# Nanobody edits at a helix and strand of HlyU

The binder covers a patch of the transcriptional activator HlyU from Phreatobacter stygius where a helix lies alongside a strand and the loop leading into it. It is a 112-residue nanobody, numbered sequentially along its chain.

Target sequence: MSFLKSLFGRRAASEEAKAPDPAHALEYKGFVIRATPFKNEGQFQTAGSIEKEIDGVRQEHKFLRADRHASFEDAVTFSLSKGRQIIDEQGDRVFR

Starting nanobody: EVQLVESGGGLVQAGGSLRLSCVASGITKPMILMAWYRQPPGNERDWVATIFEDVANYADSVKGRFTVSRDNAKNTLYLQMNSLEPEDTATYYCWDYQNGIWGQGTLVTVSS

In silico complex, binder last:
């Protein structure tokens, strides 16, 4: 009994953690912003990444902020807003 | 009462064009992040496009053929659909992240 439950539980959990929602990504000025807020103490914390391919090499900058939101939808929106702000302020320097 | 109303659907031949509208009323928060989804007959709802302020992103299956835009003065989101294919047949829904609401949908049927 536990052997089969262990196998199915482990696979199911791995598969469920797999795909970000493509609606929460944004192409902006040659970058890709991905909103990835996460649940923290009953709220959703601002978080995401900024990506760009430079000279054939994929660059990535992850960001996290202290602010939290009651709704996941607002956290997604604010994470995209923060990503756009970082790009506008730093451009390619965000990867240094 | 917050309400989103989609319109502009209909029957169109392959290769044709349609423009969908999504008009919002009674909103309590500014609309910042909005999306179009579609539900083909007998299938799950699929993401089509997202617009964040003036920046848009598209599903690969519609990129180059569909354009999302908005008119904030009219609280309206648009979807311009060109070069329509039978696979685009679906009920199209708009979604507003800030107000947390779906529209009722507008049916697009593309015949060959």
């Amino acid at each position: 009994m536990s052997f089969l439950k262990s196998l199915f539980g482990r696979r199911a959990a791995s598969e469920e953690a797999k795909a970000p929602d493509p609606a929460h990504a944004l192409e902006y000025k040659g970058f890709v912003i991905r909103a990835t807020p996460f649940k923290n103490e009953g709220q959703f914390q601002t978080a995401g990444s900024i990506e760009k391919e430079i000279d054939g090499v994929r660059q990535e900058h992850k960001f996290l902020r202290a602010d939290r939101h009651a709704s996941f939808e607002d956290a997604v929106t604010f994470s995209l807003s923060k990503g756009r702000q970082i790009i506008d302020e730093q451009g390619d320097r965000v990867f240094r | 009462e917050v309400q989103l109303v989609e319109s502009g659907g209909g029957l169109v031949q392959a290769g044709g064009s349609l423009r969908l509208s999504c008009v919002a009323s009674g909103i309590t928060k500014p609309m910042i992040l909005m999306a179009w989804y579609r539900q083909p007959p007998g299938n799950e709802r699929d993401w089509v496009a997202t617009i964040f302020e003036d920046v848009a992103n598209y599903a690969d299956s519609v990129k180059g053929r569909f354009t999302v835009s908005r008119d904030n003065a009219k609280n309206t989101l648009y979807l311009q659909m060109n070069s329509l294919e039978p696979e685009d047949t679906a009920t199209y829904y708009c979604w507003d992240y800030q107000n947390g609401i779906w529209g009722q949908g507008t049916l697009v049927t593309v015949s060959s």

On the target, the helix presents Glu73, Asp74, Val76, Thr77, Leu80, Ser81 and Arg84. The strand contributes Ala25 to Tyr28, and loops supply Pro22 to His24 and Ser71.

All structures here, and all verdicts on whether binding rises, falls or holds, are computed rather than measured. Edits are always to the nanobody, and each mutant is built on and compared with the template, the best design so far.

## Leu33 to Gln and Asn57 to Lys

Leu33 to Gln with Asn57 to Lys appears highly detrimental to predicted binding. In the template, CDR1 Leu33 rests against target Thr77 and Leu80, while CDR2 Asn57 hydrogen-bonds to the backbone of target Ala25 and touches Glu27. The mutant has no reliable pose. Either a polar group on a hydrophobic patch or a long chain beside the strand could be responsible. The template stays.

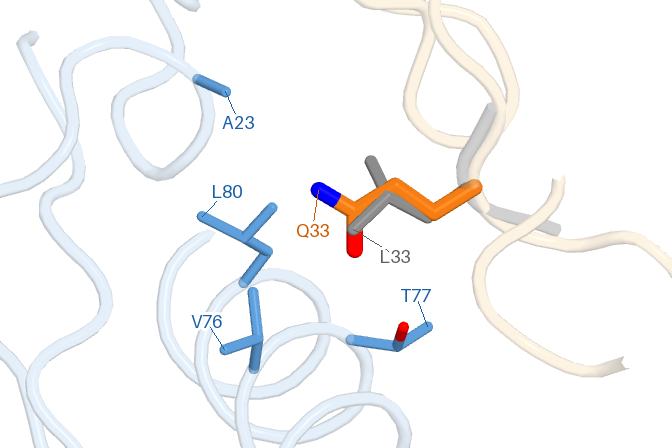
Leu33 to Gln laid onto the template's pose near Ala23, Val76, Thr77 and Leu80, with the old side chain gray, the new one orange and target residues blue. These views use one predicted model apiece and draw its polar contacts as dashes; the text counts only contacts that most of the models share.

## Leu33 to Val

Leu33 to Val is predicted to leave the complex about as stable as before. The shorter side chain loses target Leu80 and only grazes Thr77, and the nanobody shifts. Its Lys29 salt bridge to target Asp74 and Gln98 hydrogen bond to Thr77 disappear, while new contacts form with target Ala23, Glu27 and Arg84, perhaps compensating. Leu33 is retained.

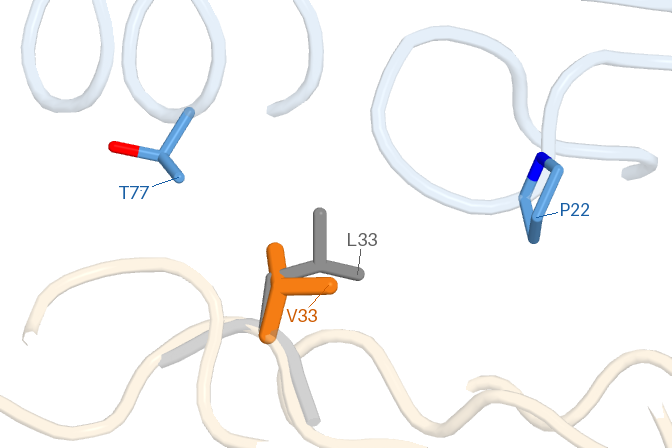
Leu33 to Val near target Pro22 and Thr77, with the old binder laid onto the new pose.

## Asn57 to Val

With Asn57 changed to Val, modelled binding appears greatly diminished, and no dependable pose emerges. Valine cannot make asparagine's hydrogen bond to the backbone of target Ala25, and its branched shape may sit poorly against the strand. The edit is dropped.

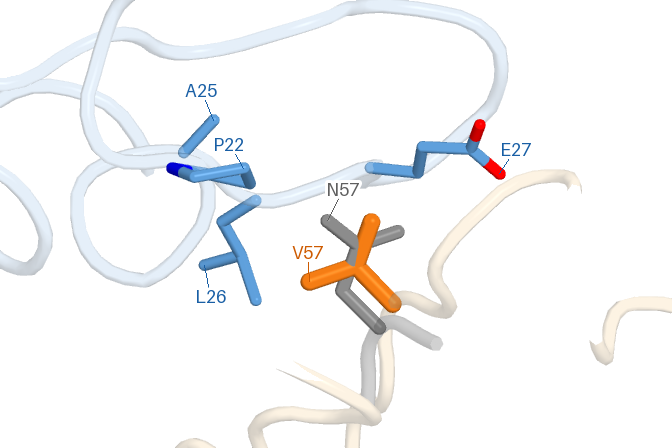
Asn57 to Val near target Pro22, Ala25, Leu26 and Glu27.

## Gln98 to Asn

Gln98 to Asn appears beneficial to predicted binding. This CDR3 residue keeps its hydrogen bond to target Thr77 but no longer presses against it. Elsewhere, Asn57 gains a bond to the backbone of target Glu27, and Leu33 trades target Leu80 for Ala23. The shorter amide may let the nanobody settle closer to the strand. This mutant becomes the template.

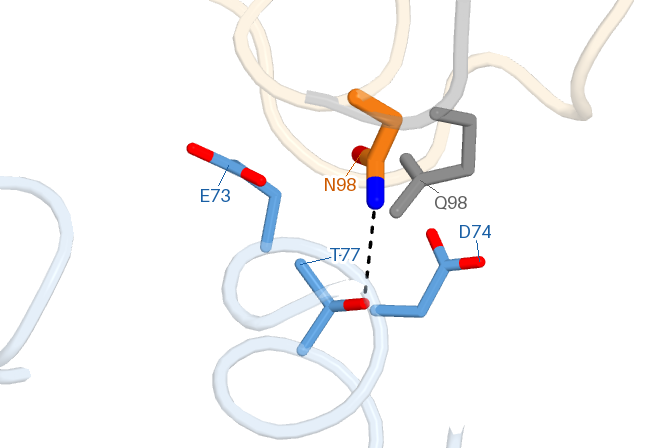
Gln98 to Asn near target Glu73, Asp74 and Thr77.

## Phe52 to Leu

Phe52 to Leu is expected to stabilize the complex. The CDR2 phenylalanine touches target Leu26, Thr77, Leu80 and Ser81, whereas leucine touches only the two leucines, which suit its hydrocarbon side chain. Leu33 now reaches target Val76 and Leu80, although Asn57 loses Glu27. Removing the ring plausibly lets the hydrophobic surfaces fit together better. The edit is carried forward.

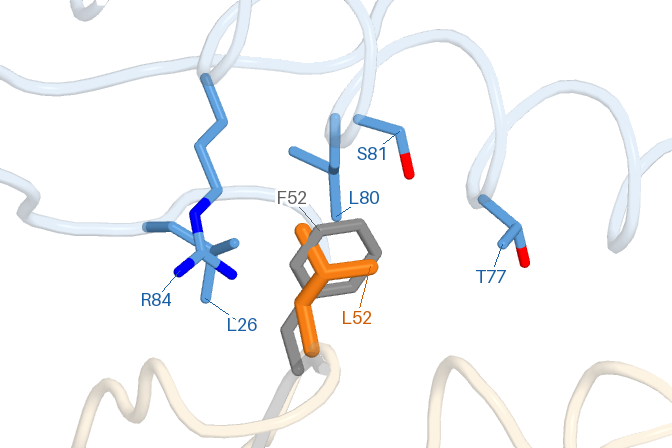
Phe52 to Leu near target Leu26, Thr77, Leu80, Ser81 and Arg84.

## Glu53 to Pro

When Glu53 becomes Pro, predicted binding is much weaker. In the template, this CDR2 glutamate forms a salt bridge with target Arg84; the mutant cannot be placed with confidence. Proline removes the charge and constrains the loop's backbone, and either could matter. Glu53 stays.

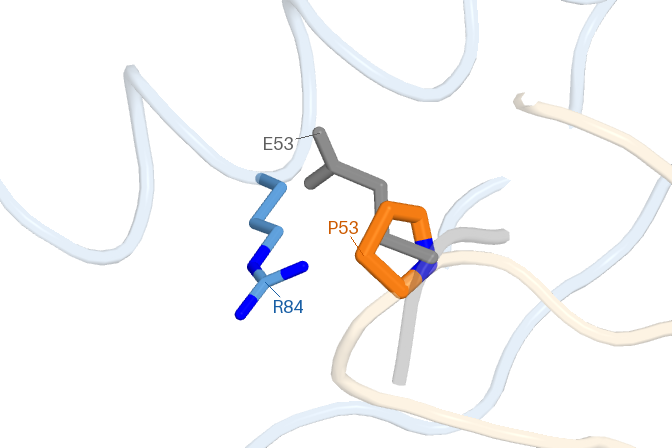
Glu53 to Pro laid onto the template's pose beside target Arg84.

## Val55 to Ser

Val55 to Ser appears inconsequential for predicted binding. Valine, in CDR2, lies against target Tyr28 and Arg84. Serine keeps Tyr28, adds Leu26 and hydrogen-bonds to Arg84. Nearby, nanobody Ala56 gains a backbone bond with target Glu27, and Asn57 switches its bond from Ala25 to Pro22. These exchanges seem to balance, and the template keeps valine.

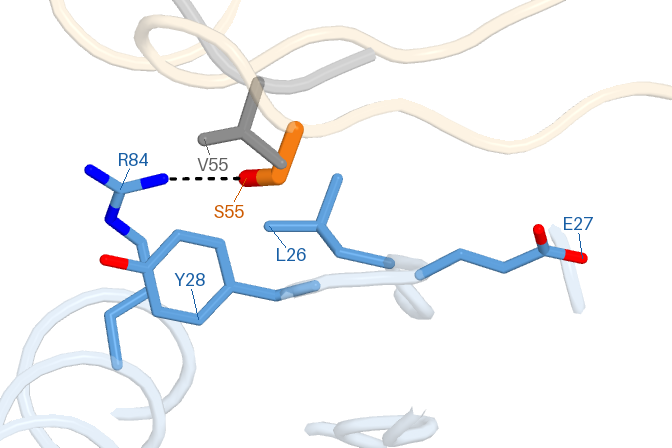
Val55 to Ser near target Leu26, Glu27, Tyr28 and Arg84.

## Tyr97 to Gly

Tyr97 to Gly destabilizes the modelled complex. The CDR3 tyrosine hydrogen-bonds to target His24 and lies against both His24 and Glu73, while glycine only brushes Glu73 and Thr77. The pose shifts, and despite some new contacts, nanobody Thr50 loses its bond to the backbone of target Ala23. The ring probably braces the nanobody between loop and helix, and it stays in the template.

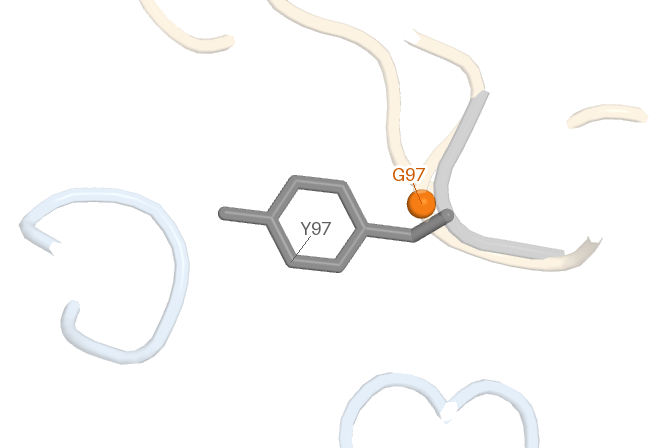
Tyr97 to Gly, with the old binder laid onto the new pose and no target residue close enough to draw.

## Asn57 to Phe

In the presence of Phe in place of Asn57, computed binding falls sharply, and no trustworthy pose is found. Asparagine here touches target Ala25 and Leu26 and bonds to the Ala25 backbone. A phenyl ring cannot supply that bond and is probably too large for the space. The template is unchanged.

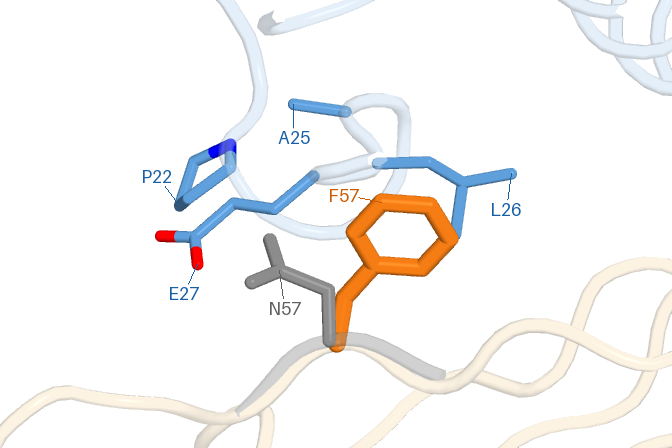
Asn57 to Phe laid onto the template's pose near target Pro22, Ala25, Leu26 and Glu27.

## Asn57 to Ser and Gly100 to Arg

Asn57 to Ser with Gly100 to Arg appears to improve predicted binding. Serine keeps contact with target Leu26 and bonds to the backbone of Glu27 instead of Ala25. In CDR3, glycine has no steady contact, but arginine reaches target Ser71 and Glu73. Its positive charge may suit this acidic end of the helix, though no salt bridge is seen. The gain cannot be assigned to either edit alone, and both enter the template.

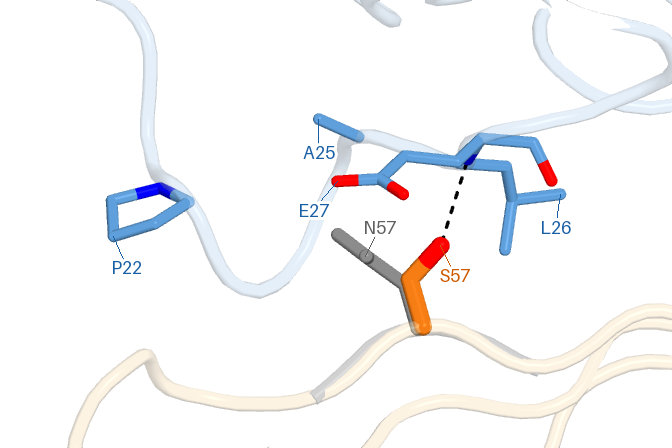
Asn57 to Ser near target Pro22, Ala25, Leu26 and Glu27.

## Ser57 to Ala

Ser57 to Ala is predicted to destabilize the complex. Alanine still touches target Leu26 but loses the hydrogen bond to the Glu27 backbone. Since only a hydroxyl is removed, that bond likely matters. Together with the valine and phenylalanine mutants, this suggests the position needs a small polar group. Serine stays.

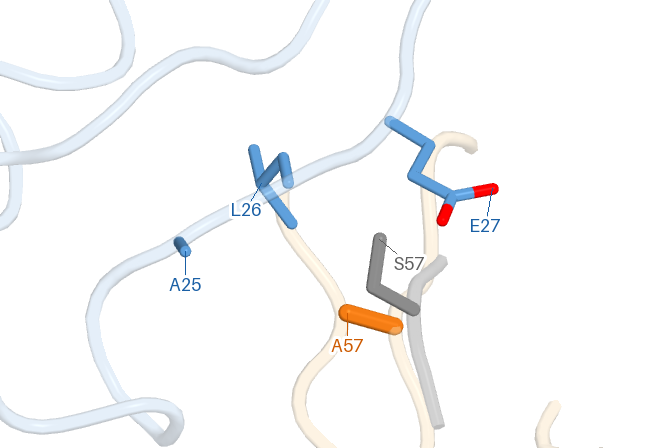
Ser57 to Ala near target Ala25, Leu26 and Glu27.

## Arg100 to Tyr

With Arg100 changed to Tyr, modelled binding appears essentially unaffected. Tyrosine keeps arginine's contacts with target Ser71 and Glu73, extends to Asp74, and hydrogen-bonds to Ser71 and Asp74. The new bonds may offset the lost charge, so a positive residue does not seem essential. The template keeps arginine.

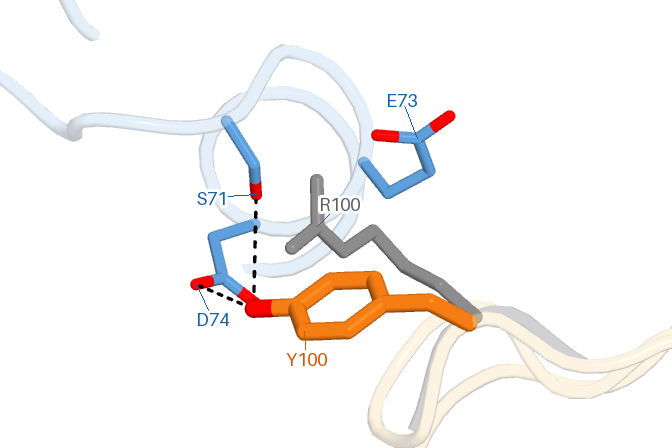
Arg100 to Tyr near target Ser71, Glu73 and Asp74.

## Leu33 to Val and Arg100 to Asp

Leu33 to Val with Arg100 to Asp appears very damaging to predicted binding, and the pose becomes unreliable. The edits remove a leucine touching target Val76, Thr77 and Leu80 and an arginine touching Ser71 and Glu73. Repulsion between aspartate and the acidic helix is plausible, but valine's earlier tolerance came on a different template, so it may also contribute. Neither edit is kept.

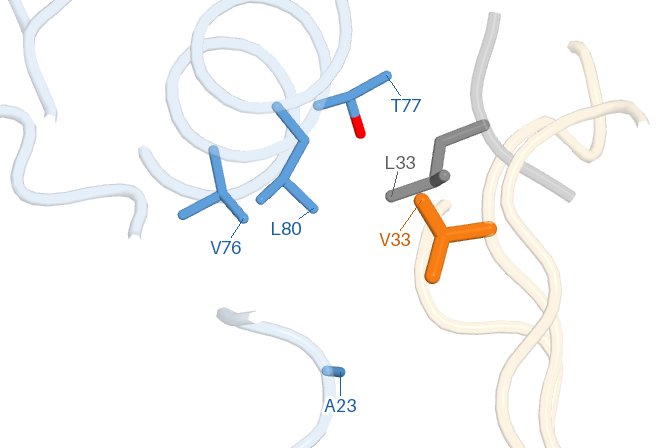
Leu33 to Val near target Ala23, Val76, Thr77 and Leu80.

## Leu33 to Ile

Leu33 to Ile is expected to destabilize the complex severely. Isoleucine keeps only target Thr77, losing Val76 and Leu80. Nanobody Tyr97 picks up target Ala23 and Val76, but Trp47 and Thr50 both lose Ala23. Branching near the backbone may limit isoleucine's reach in this template, although the contacts do not fully explain why similarly branched valine was tolerated earlier. Leucine stays.

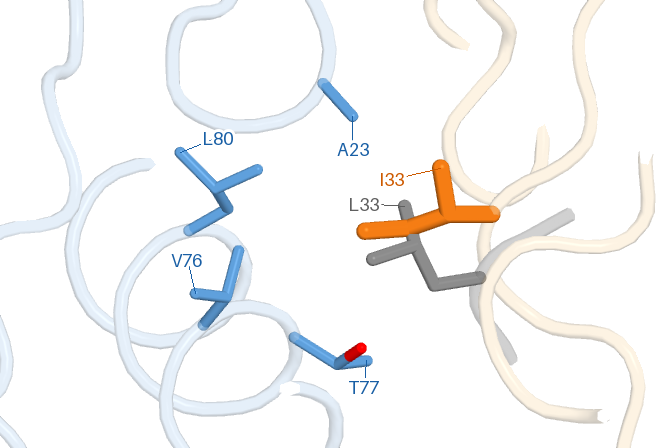
Leu33 to Ile near target Ala23, Val76, Thr77 and Leu80.

## Tyr97 to Ile and Arg100 to Asp

In the presence of both Tyr97 to Ile and Arg100 to Asp, predicted binding is greatly reduced. Isoleucine loses tyrosine's hold on target His24 and makes only faint contact with Ala23 and Glu73. Aspartate loses arginine's contact with target Ser71 and puts a negative charge beside Glu73. Both changes could hurt, and their shares cannot be separated. The template stands.

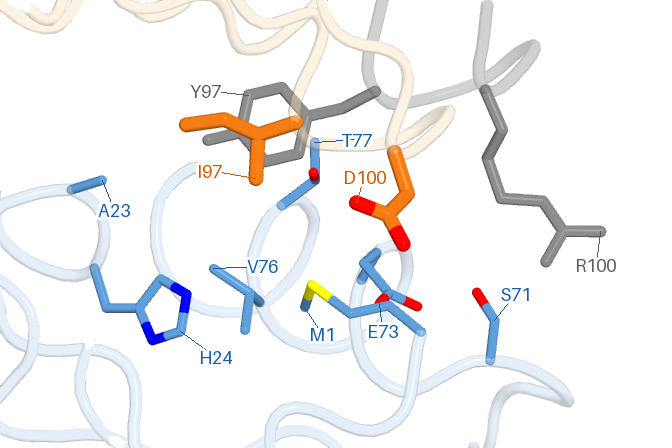
Tyr97 to Ile and Arg100 to Asp near target Ala23, His24, Ser71, Glu73, Val76 and Thr77.

## Leu52 to Ser and Arg100 to Lys

Leu52 to Ser with Arg100 to Lys appears detrimental to predicted binding. Serine keeps target Leu26 but loses Leu80, and lysine keeps Glu73 but loses Ser71. Poorer hydrophobic cover, the loss of arginine's broad tip, or both could account for the decline. Neither edit is adopted.

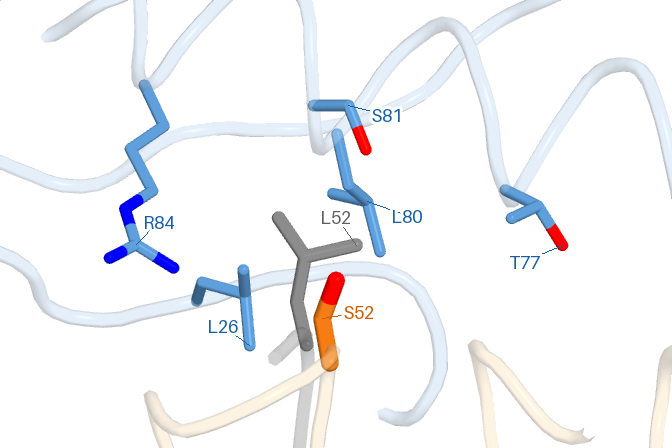
Leu52 to Ser near target Leu26, Thr77, Leu80, Ser81 and Arg84.

## What this surface asks of a binder

The best design carries Phe52 to Leu, Asn57 to Ser, Gln98 to Asn and Gly100 to Arg. It has a confidently modelled interface and is predicted to bind far better than the starting nanobody.

Best design: EVQLVESGGGLVQAGGSLRLSCVASGITKPMILMAWYRQPPGNERDWVATILEDVASYADSVKGRFTVSRDNAKNTLYLQMNSLEPEDTATYYCWDYNNRIWGQGTLVTVSS

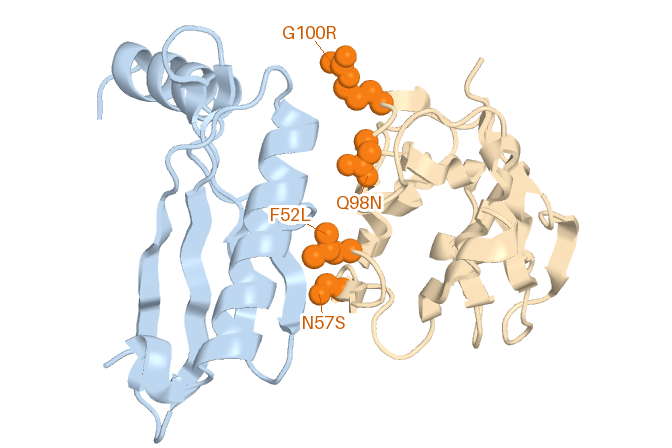
The whole final complex, with the target pale blue, the binder pale orange and side chains that differ from the start as orange spheres.

At the centre, the predictions favor leucine at nanobody positions 33 and 52, covering target Leu26, Val76, Thr77 and Leu80. Along the strand they favor a small hydrogen-bonding residue at 57, while 55 accepts valine or serine. In CDR3 they favor Tyr97 against target His24, Asn98 bonded to Thr77, and arginine or tyrosine at 100 to reach Ser71 and Glu73.

Salt bridges line the edges: nanobody Glu53 and Asp54 with target Arg84, Lys29 with target Asp74, and Lys63 with target Glu27. Of these, only Glu53 is probed by an edit.

The predictions disfavor isoleucine at 33, proline at 53, nonpolar residues at 57 and removal of the ring at 97. Aspartate at 100, next to target Glu73, also looks risky, though it is seen only alongside other edits.